Designing an antibody Fv against a bacterial TIR domain-containing protein

How do you bind a surface where acids sit beside bases, with exposed aromatic rings among them? That is the problem posed by our site on a TIR domain-containing protein from Pseudomonadota.

The target sequence, possibly one domain of the protein, is: MTVSGASRNSWKVLPLPARREPLNLFLSFSDVDADKLRQGLIPASMDDRWFIFFEDGWLYFHRSWTGACIYAVRLDGSPMGVRVIDSWASRDVDHYNSPGADHDRETVTRLIQSLLRR

Our starting antibody Fv is: VH: EVQLVESGGGLVKPGGSLRLSCAASGFALKHYAMHWVRQTPEKRLEWVATISGYGDSTYFPDSVKGRFTISRDNAKNSLYLQMNSLRAEDTAVYYCARDLEPGDTPTNSVMDVWGQGTTVTVSS VL: DIVMTQTPLSLSVTPGQPASISCKSSQRLVDKDGEILLNWYLQKPGQSPQLLIYYAKYRESGVPDRFSGSGSGTDFTLKISRVEAEDVGVYYCMQGVQLPLTFGGGTKVEIK

Predicted structure:
């Protein structure tokens, strides 16, 4: 069976949050790893918290239950590989109460690592 | 200022019913999972109910399942616990609490705001 | 159900001295995303519980930096570097990783 990548229509999404804070992530990936990231993640059970999809250069991280976008990471390709060139976390307190930017960076990094280990 | 205020506690005989209320201010309750937690006379804390932020899914431990229901009225920014078929072991101080993460699963729980509590006594 | 065991049951501490409270869980408290769902609450005399530490190590807003949380897996510790009179009360740990949500039995901290 061919596994299709996640898209905007694969799960519930809300409009992006108006309030955001830059994360200033500095991450780089091989082309192979970047392709894994672009496949995203479709929730498989009610215990899955994340819906992740790639669109127009951005990897978006949505809470699966609400559809609220919590993080976004922009990928830029070059002959030398793929880099994160922009990133943010939501500051919309109606949908996300952040422990702070350090925790946000840790969480995004863990989610990215989890996607790469698949 | 974020606040939760419980009310509706009192003395009731075994088999009776009570309805507890929790008034929220300073935030929109509709976005948050909300919990009821009780503290027994022995000072033990027990989770008794959760309602999700979206979709209004409800969850209960076996000790109260089928006897308690949890609901909310988003227009009044209020949470409710209906307690039926009350038993002596339901005697406790009942707290409502807000989950840290709006609209998340009931299994990723951090209770960041608690009310002041309302006392329920079930006695003959 | 995840059983949460706190030790000691009570502490009597000279002001200005450190205190350490242990919480052990019957199962790991890590969710599938790697977040540790271990929380610490303080209930001061006559008050409701208040969140002190969440995700094992993050202090809630307004909590003094003399409080710190640590641990992973099944063994967790709350430390108070210098106990003050206002720290008196009962400390509870709670796991938020699976239903039913469960609390430790509490540790009473007193000033001697």
């Amino acid at each position: 069976m061919t596994v299709s990548g996640a898209s905007r229509n694969s799960w519930k999404v809300l409009p992006l949050p108006a309030r955001r804070e830059p994360l200033n992530l500095f991450l780089s990936f091989s082309d192979v790893d970047a392709d894994k990231l672009r496949q995203g993640l479709i929730p498989a059970s009610m215990d899955d918290r994340w819906f992740i999809f790639f669109e127009d250069g951005w990897l978006y991280f949505h809470r699966s239950w609400t559809g609220a976008c919590i993080y976004a990471v922009r990928l830029d390709g070059s002959p030398m590989g793929v880099r994160v060139i922009d990133s943010w976390a939501s500051r919309d307190v109606d949908h996300y109460n952040s422990p702070g930017a350090d925790h946000d960076r840790e969480t995004v990094t863990r989610l990215i690592q989890s996607l790469l280990r698949r | 200022e974020v606040q939760l205020v419980e009310s509706g506690g009192g003395l009731v005989k075994p088999g009776g019913s009570l309805r507890l209320s929790c008034a929220a201010s300073g935030f929109a309750l509709k976005h948050y999972a909300m919990h009821w937690v009780r503290q027994t006379p022995e000072k033990r804390l027990e989770w008794v109910a959760t309602i999700s932020g979206y979709g209004d899914s409800t969850y209960f431990p076996d000790s109260v399942k089928g006897r308690f229901t949890i609901s909310r009225d988003n227009a009044k920014n209020s949470l409710y616990l209906q307690m039926n078929s009350l038993r002596a072991e339901d005697t406790a101080v009942y707290y409502c609490a807000r989950d840290l993460e709006p609209g998340d699963t009931p299994t990723n729980s951090v209770m960041d705001v608690w009310g002041q509590g309302t006392t329920v006594t079930v006695s003959s | 159900d995840i059983v949460m065991t706190q030790t000691p049951l009570s502490l009597s501490v000279t002001p200005g001295q450190p205190a350490s409270i242990s919480c052990k869980s019957s199962q790991r408290l890590v969710d599938k995303d790697g977040e540790i769902l271990l929380n610490w609450y303080l209930q001061k005399p006559g008050q409701s519980p208040q969140l002190l530490i969440y995700y094992a190590k993050y202090r809630e807003s307004g909590v003094p930096d003399r409080f710190s949380g640590s641990g992973s897996g099944t063994d967790f510790t709350l430390k108070i570097s210098r106990v003050e009179a206002e720290d008196v009360g009962v400390y509870y740990c709670m796991q938020g990783v699976q239903l039913p949500l469960t609390f430790g039995g509490g540790t009473k901290v007193e000033i001697k």

All structures and binding effects here are computed rather than measured, so they may be mistaken. H: and L: mark the heavy and light chains, each numbered sequentially, and target residues carry no prefix. Each step starts from the best design so far and is judged against it.

1. We begin with D to W at position L:31 and Y to G at L:58. The aspartate forms a salt bridge with R49, while the tyrosine rests on H103 and hydrogen-bonds to E106. The predicted effect is strongly negative, and we keep the starting design. No reliable pose emerges, perhaps because a charge pair and an aromatic contact vanish together.

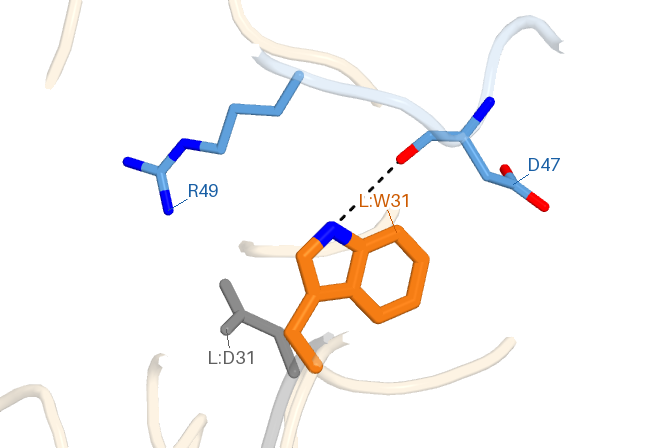
D to W at L:31 is shown near D47 and R49, with the old side chain gray, the new one orange and target residues blue. Only one of the repeated predictions is pictured each time, with dashes for its possible hydrogen bonds; the description keeps to bonds found in a majority of the models.

2. Next come H to N at position H:31, E to M at H:101, K to R at L:32 and G to Q at L:34. The histidine touches D94, the glutamate pairs with R63 and touches Y96, the lysine pairs with D48, and the glycine grazes R110. This variant comes out far behind in the prediction. It cannot be placed confidently, so we cannot single out a cause.

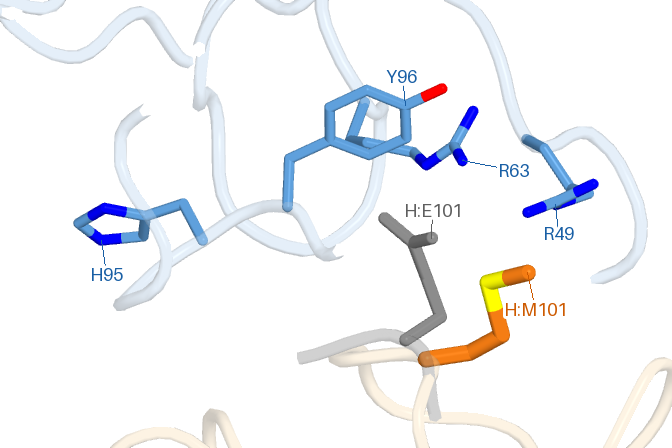
E to M at H:101 is overlaid on the earlier pose, near R49, R63, H95 and Y96.

3. We try H to R at position H:31, which lies against D94, and G to M at H:103, which brushes W65 and T66. The pair is predicted to be tolerated, without gain, and is not kept. Arginine retains D94 and hydrogen-bonds to H95, but methionine only skims W65, and H:P106 loses its contact with that ring. Gains and losses may cancel.

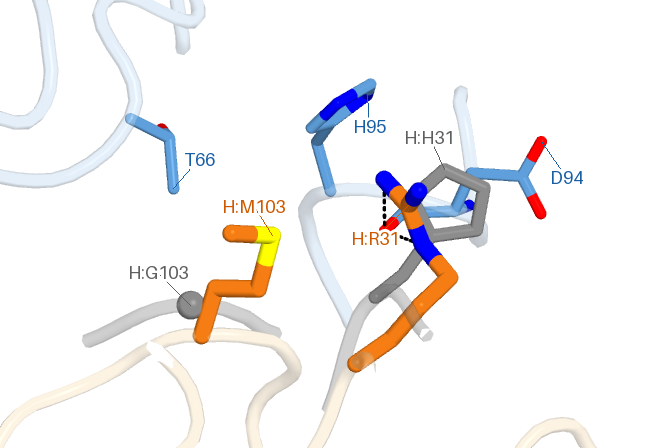
H to R at H:31 and G to M at H:103 appear with T66, D94 and H95.

4. This step combines E to Q at position H:101, T to Q at H:105, L to W at L:37 and Y to W at L:58. Beforehand, H:101 meets R63 and Y96, H:105 touches W65, L:37 has no steady partner, and L:58 meets H103 and E106. The combination outperforms in silico, and we keep all four changes. The glutamines hydrogen-bond to target backbone, H:Q101 at N97 and H:Q105 at M46. L:W58 spreads over D102, H103 and E106, while L:W37 just reaches R49. Together, these contacts plausibly outweigh the lost salt bridge to R63.

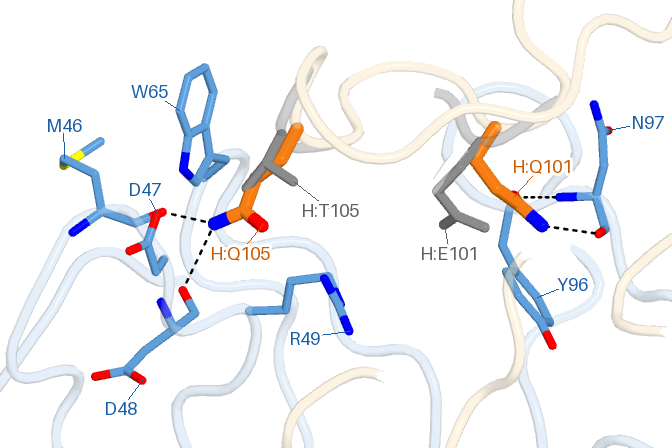
T to Q at H:105 and E to Q at H:101 are drawn with M46, R49, W65, Y96 and N97.

5. Now take P to N at position H:102, where the CDR-H3 proline nestles against D94, H95 and Y96. The change is predicted to be very damaging. Asparagine bonds to the backbone of V93 and N97, but neighboring H:Q101 loses its hold on Y96 and N97. Proline probably supplies both a fitting surface and a useful restraint on the loop.

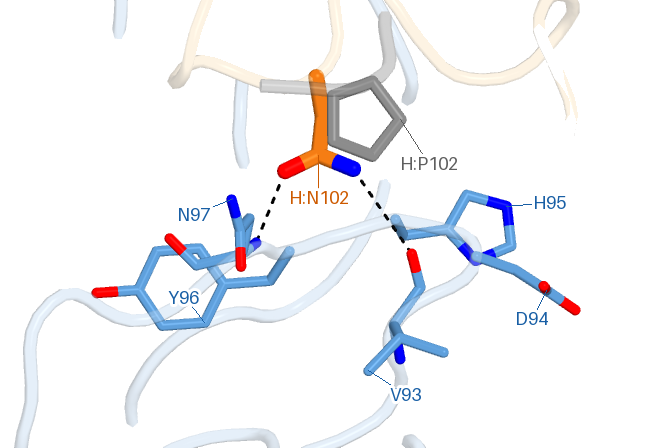
P to N at H:102 is shown beside target residues V93 through N97.

6. We change D to W at position H:104, whose aspartate forms a salt bridge with R63. The variant underperforms in silico. Tryptophan lies against M46 and W65, but that nonpolar contact apparently cannot replace the charge pair.

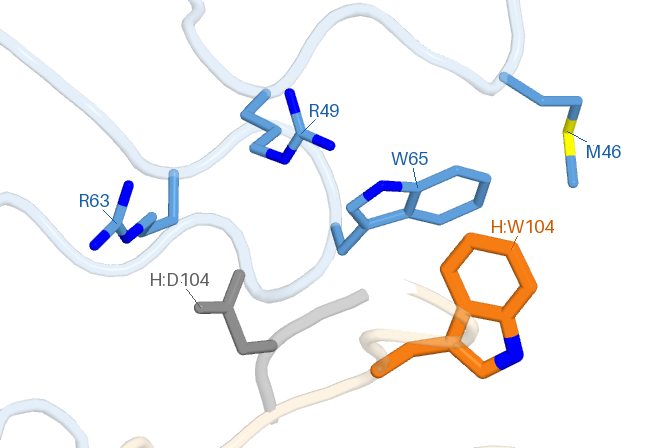
D to W at H:104 appears with M46, R49, R63 and W65.

7. Here Q to Y at position H:101 joins D to Q at L:33, G to R at L:34 and E to Q at L:35. The old glutamine engages Y96 and N97. All three light-chain residues reach R110, with L:D33 also meeting W50 and L111, and L:E35 meeting H103. The prediction puts this far behind, without a dependable pose. Removing two acids and adding a base near R110 could spoil the charge match, though the tyrosine may contribute.

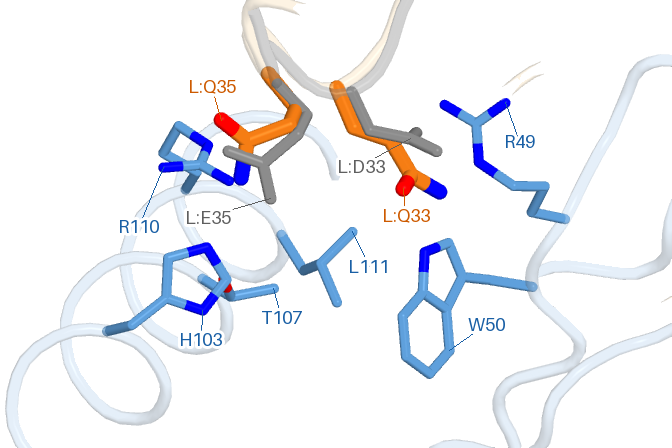
D to Q at L:33 and E to Q at L:35 are overlaid on the earlier pose, near W50, H103, R110 and L111.

8. Consider A to K at position H:28 and S to Y at H:57, where neither original residue has a steady target contact. The predicted effect is positive, and both changes stay. Tyrosine settles against M46 and W65, while lysine finds no lasting partner. The ring's added nonpolar contact is the likelier explanation, but it is not tested alone.

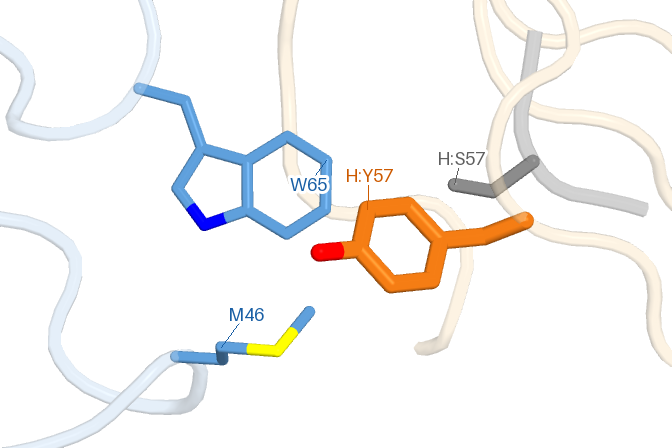
S to Y at H:57 is shown with M46 and W65.

9. In the framework, we make Y to M at position L:54, which leans on P99. This comes out ahead in the prediction and becomes the best design so far. Methionine still touches P99, and H:P102 loses contact with Y96. A flexible side chain might fit more comfortably, but the contacts do not explain the gain.

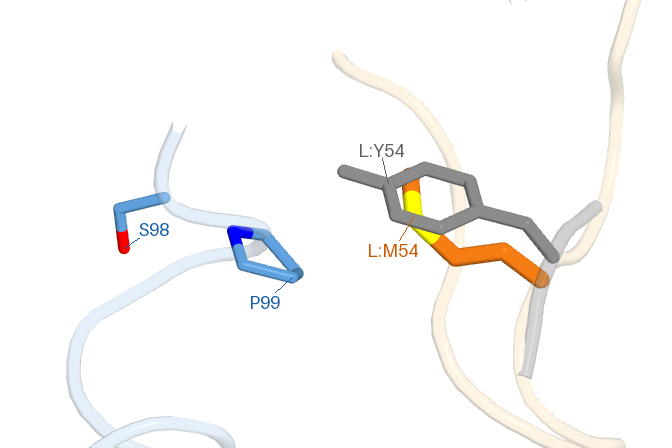
Y to M at L:54 appears beside S98 and P99.

10. We combine Y to L at position H:32, Y to N at H:54, D to E at L:31 and W to S at L:58. In order, the old residues engage N97, K12 and W65, R49, and the helix around H103. The predicted effect is negative. The first three replacements lose steady contact, and serine only grazes P99 and H103. Shedding three rings probably costs surface coverage, and even glutamate, with its charge intact, fails to keep the R49 bridge.

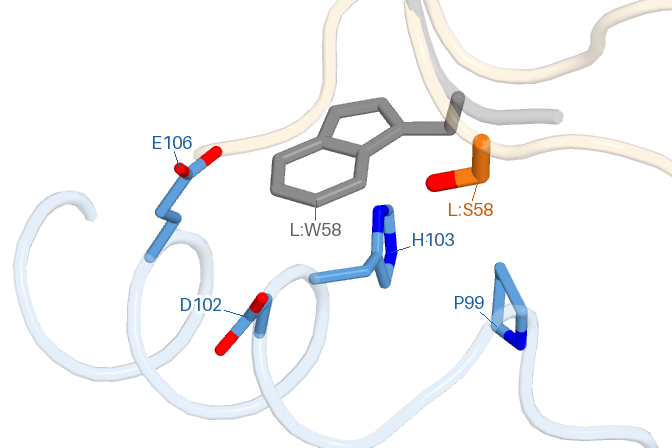
W to S at L:58 is drawn with P99, D102, H103 and E106.

11. This step pairs T to H at position H:107, which has no regular partner, with M to Y at L:54, which touches P99. In silico, it underperforms badly. Histidine brushes M46, D47 and W65, tyrosine keeps P99, and H:N108 loses its hydrogen bond to R49. Undoing step 9 probably contributes, and the histidine may disturb its neighbor.

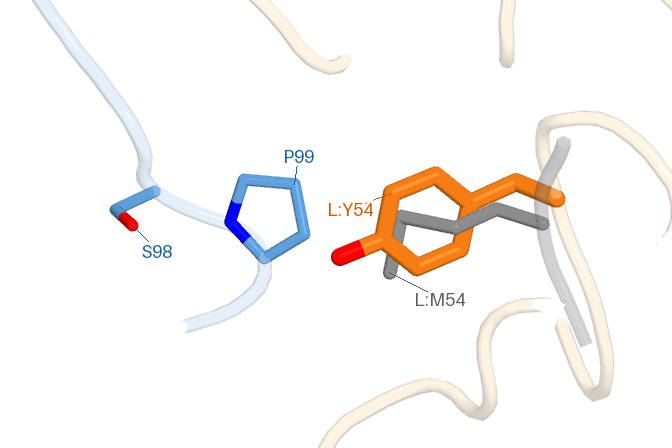
M to Y at L:54 is shown with S98 and P99.

12. Next are R to G at position H:98 and E to P at L:35. The arginine scarcely reaches N97, whereas the glutamate hydrogen-bonds to H103 and pairs with R110. The pair is predicted to be severely damaging, and no convincing complex forms. Beyond losing those bonds, introducing glycine and proline may reshape both loops.

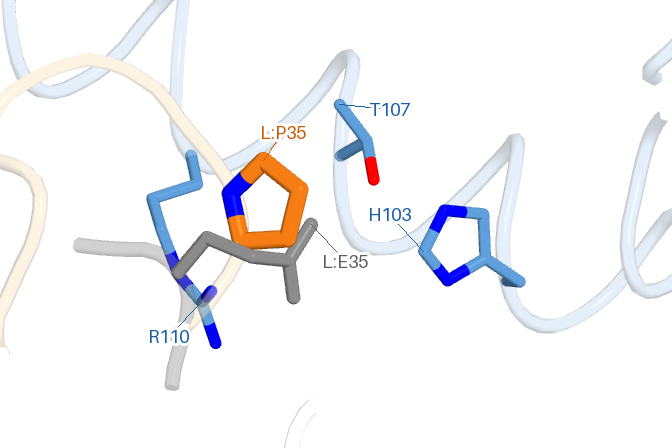
E to P at L:35 appears with H103, T107 and R110.

13. We try Q to T at position H:101, where glutamine touches Y96 and bonds to the N97 backbone. Threonine comes out behind in the prediction. It holds no steady target contact, probably because it is too short to span the gap.

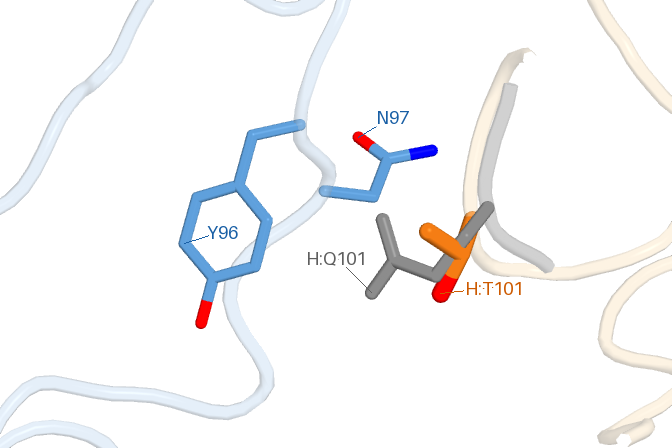
Q to T at H:101 is shown beside Y96 and N97.

14. Now come D to I at position H:104, P to A at H:106, G to H at L:34 and Y to N at L:55. The aspartate pairs with R63, the proline meets W65, the glycine skims R110, and the tyrosine covers P99 and H103. The predicted effect is sharply negative. Isoleucine touches W65, alanine loses contact, histidine engages R110 and R117, and asparagine bonds to H103. These additions apparently cannot repay the lost packing and salt bridge.

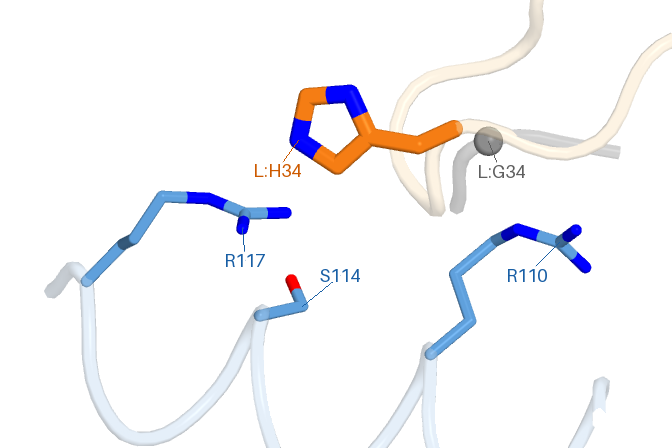
G to H at L:34 is drawn with R110, S114 and R117.

15. We make T to H at position H:107 and N to R at H:108. The threonine lacks a steady partner, and the asparagine hydrogen-bonds to R49. The prediction is roughly level, so neither change is kept. Histidine hydrogen-bonds to D47 and arginine forms a salt bridge with it, but the arginine also sits near R49, where repulsion may offset the gain.

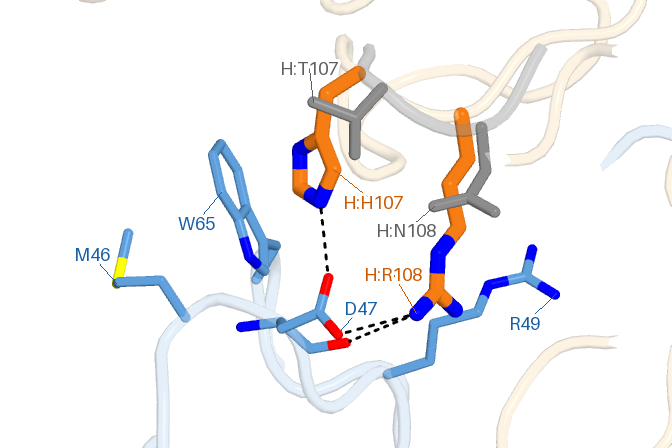
N to R at H:108 and T to H at H:107 appear with M46, D47, R49 and W65.

16. We change D to K at position H:104, the acidic partner of R63. The variant falls far behind in the prediction. Lysine merely brushes T66, and the bridge is gone. As with tryptophan and isoleucine here, losing the acid seems costly, and a positive charge near R63 probably adds to the cost.

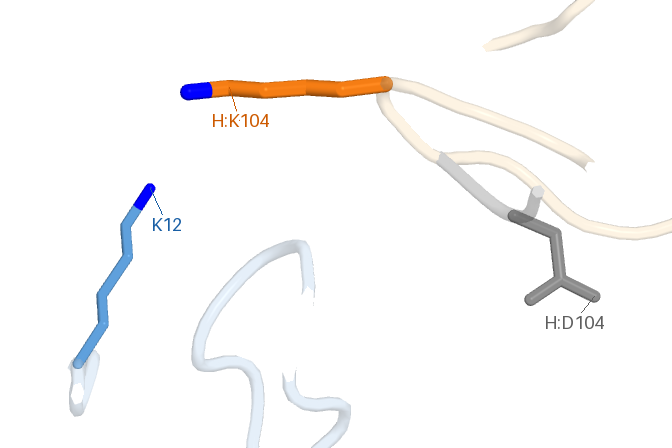
D to K at H:104 is shown with K12, with the old binder overlaid on the new pose.

The best design overall comes from step 9 and carries the changes of steps 4, 8 and 9. It far outperforms the start in silico, with a confidently modelled interface.

Its sequence is: VH: EVQLVESGGGLVKPGGSLRLSCAASGFKLKHYAMHWVRQTPEKRLEWVATISGYGDYTYFPDSVKGRFTISRDNAKNSLYLQMNSLRAEDTAVYYCARDLQPGDQPTNSVMDVWGQGTTVTVSS VL: DIVMTQTPLSLSVTPGQPASISCKSSQRLVDKDGEIWLNWYLQKPGQSPQLLIMYAKWRESGVPDRFSGSGSGTDFTLKISRVEAEDVGVYYCMQGVQLPLTFGGGTKVEIK

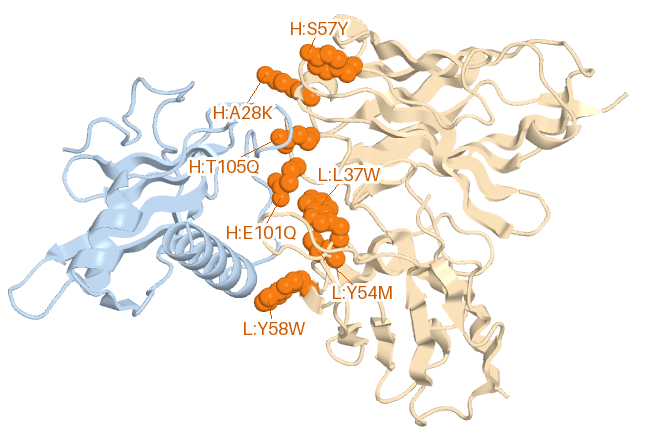
The whole final complex shows the target in pale blue and the binder in pale orange, with side chains that differ from the start as orange spheres.

So what does this target want? The predictions favor matched charges, most clearly aspartate at H:104 facing R63. The best design also keeps acids at L:31 and L:35, facing R49 and R110, and lysines at L:32 and L:57, facing D48 and E106.

Along the D94 to N97 loop, the predictions favor proline at H:102 and glutamine at H:101, long enough to reach the backbone. Against P99, they prefer methionine to tyrosine at L:54. With support only from combined changes, they also favor glutamine at H:105, tyrosine at H:32 beside N97, tyrosines at H:54 and H:57 around W65, and aromatic rings at L:55 and L:58 over H103.

What they disfavor is removing or reversing the paired acids, shrinking the contacting rings and replacing the H:102 proline. In these models, a new contact often fails to make up for the one it displaces.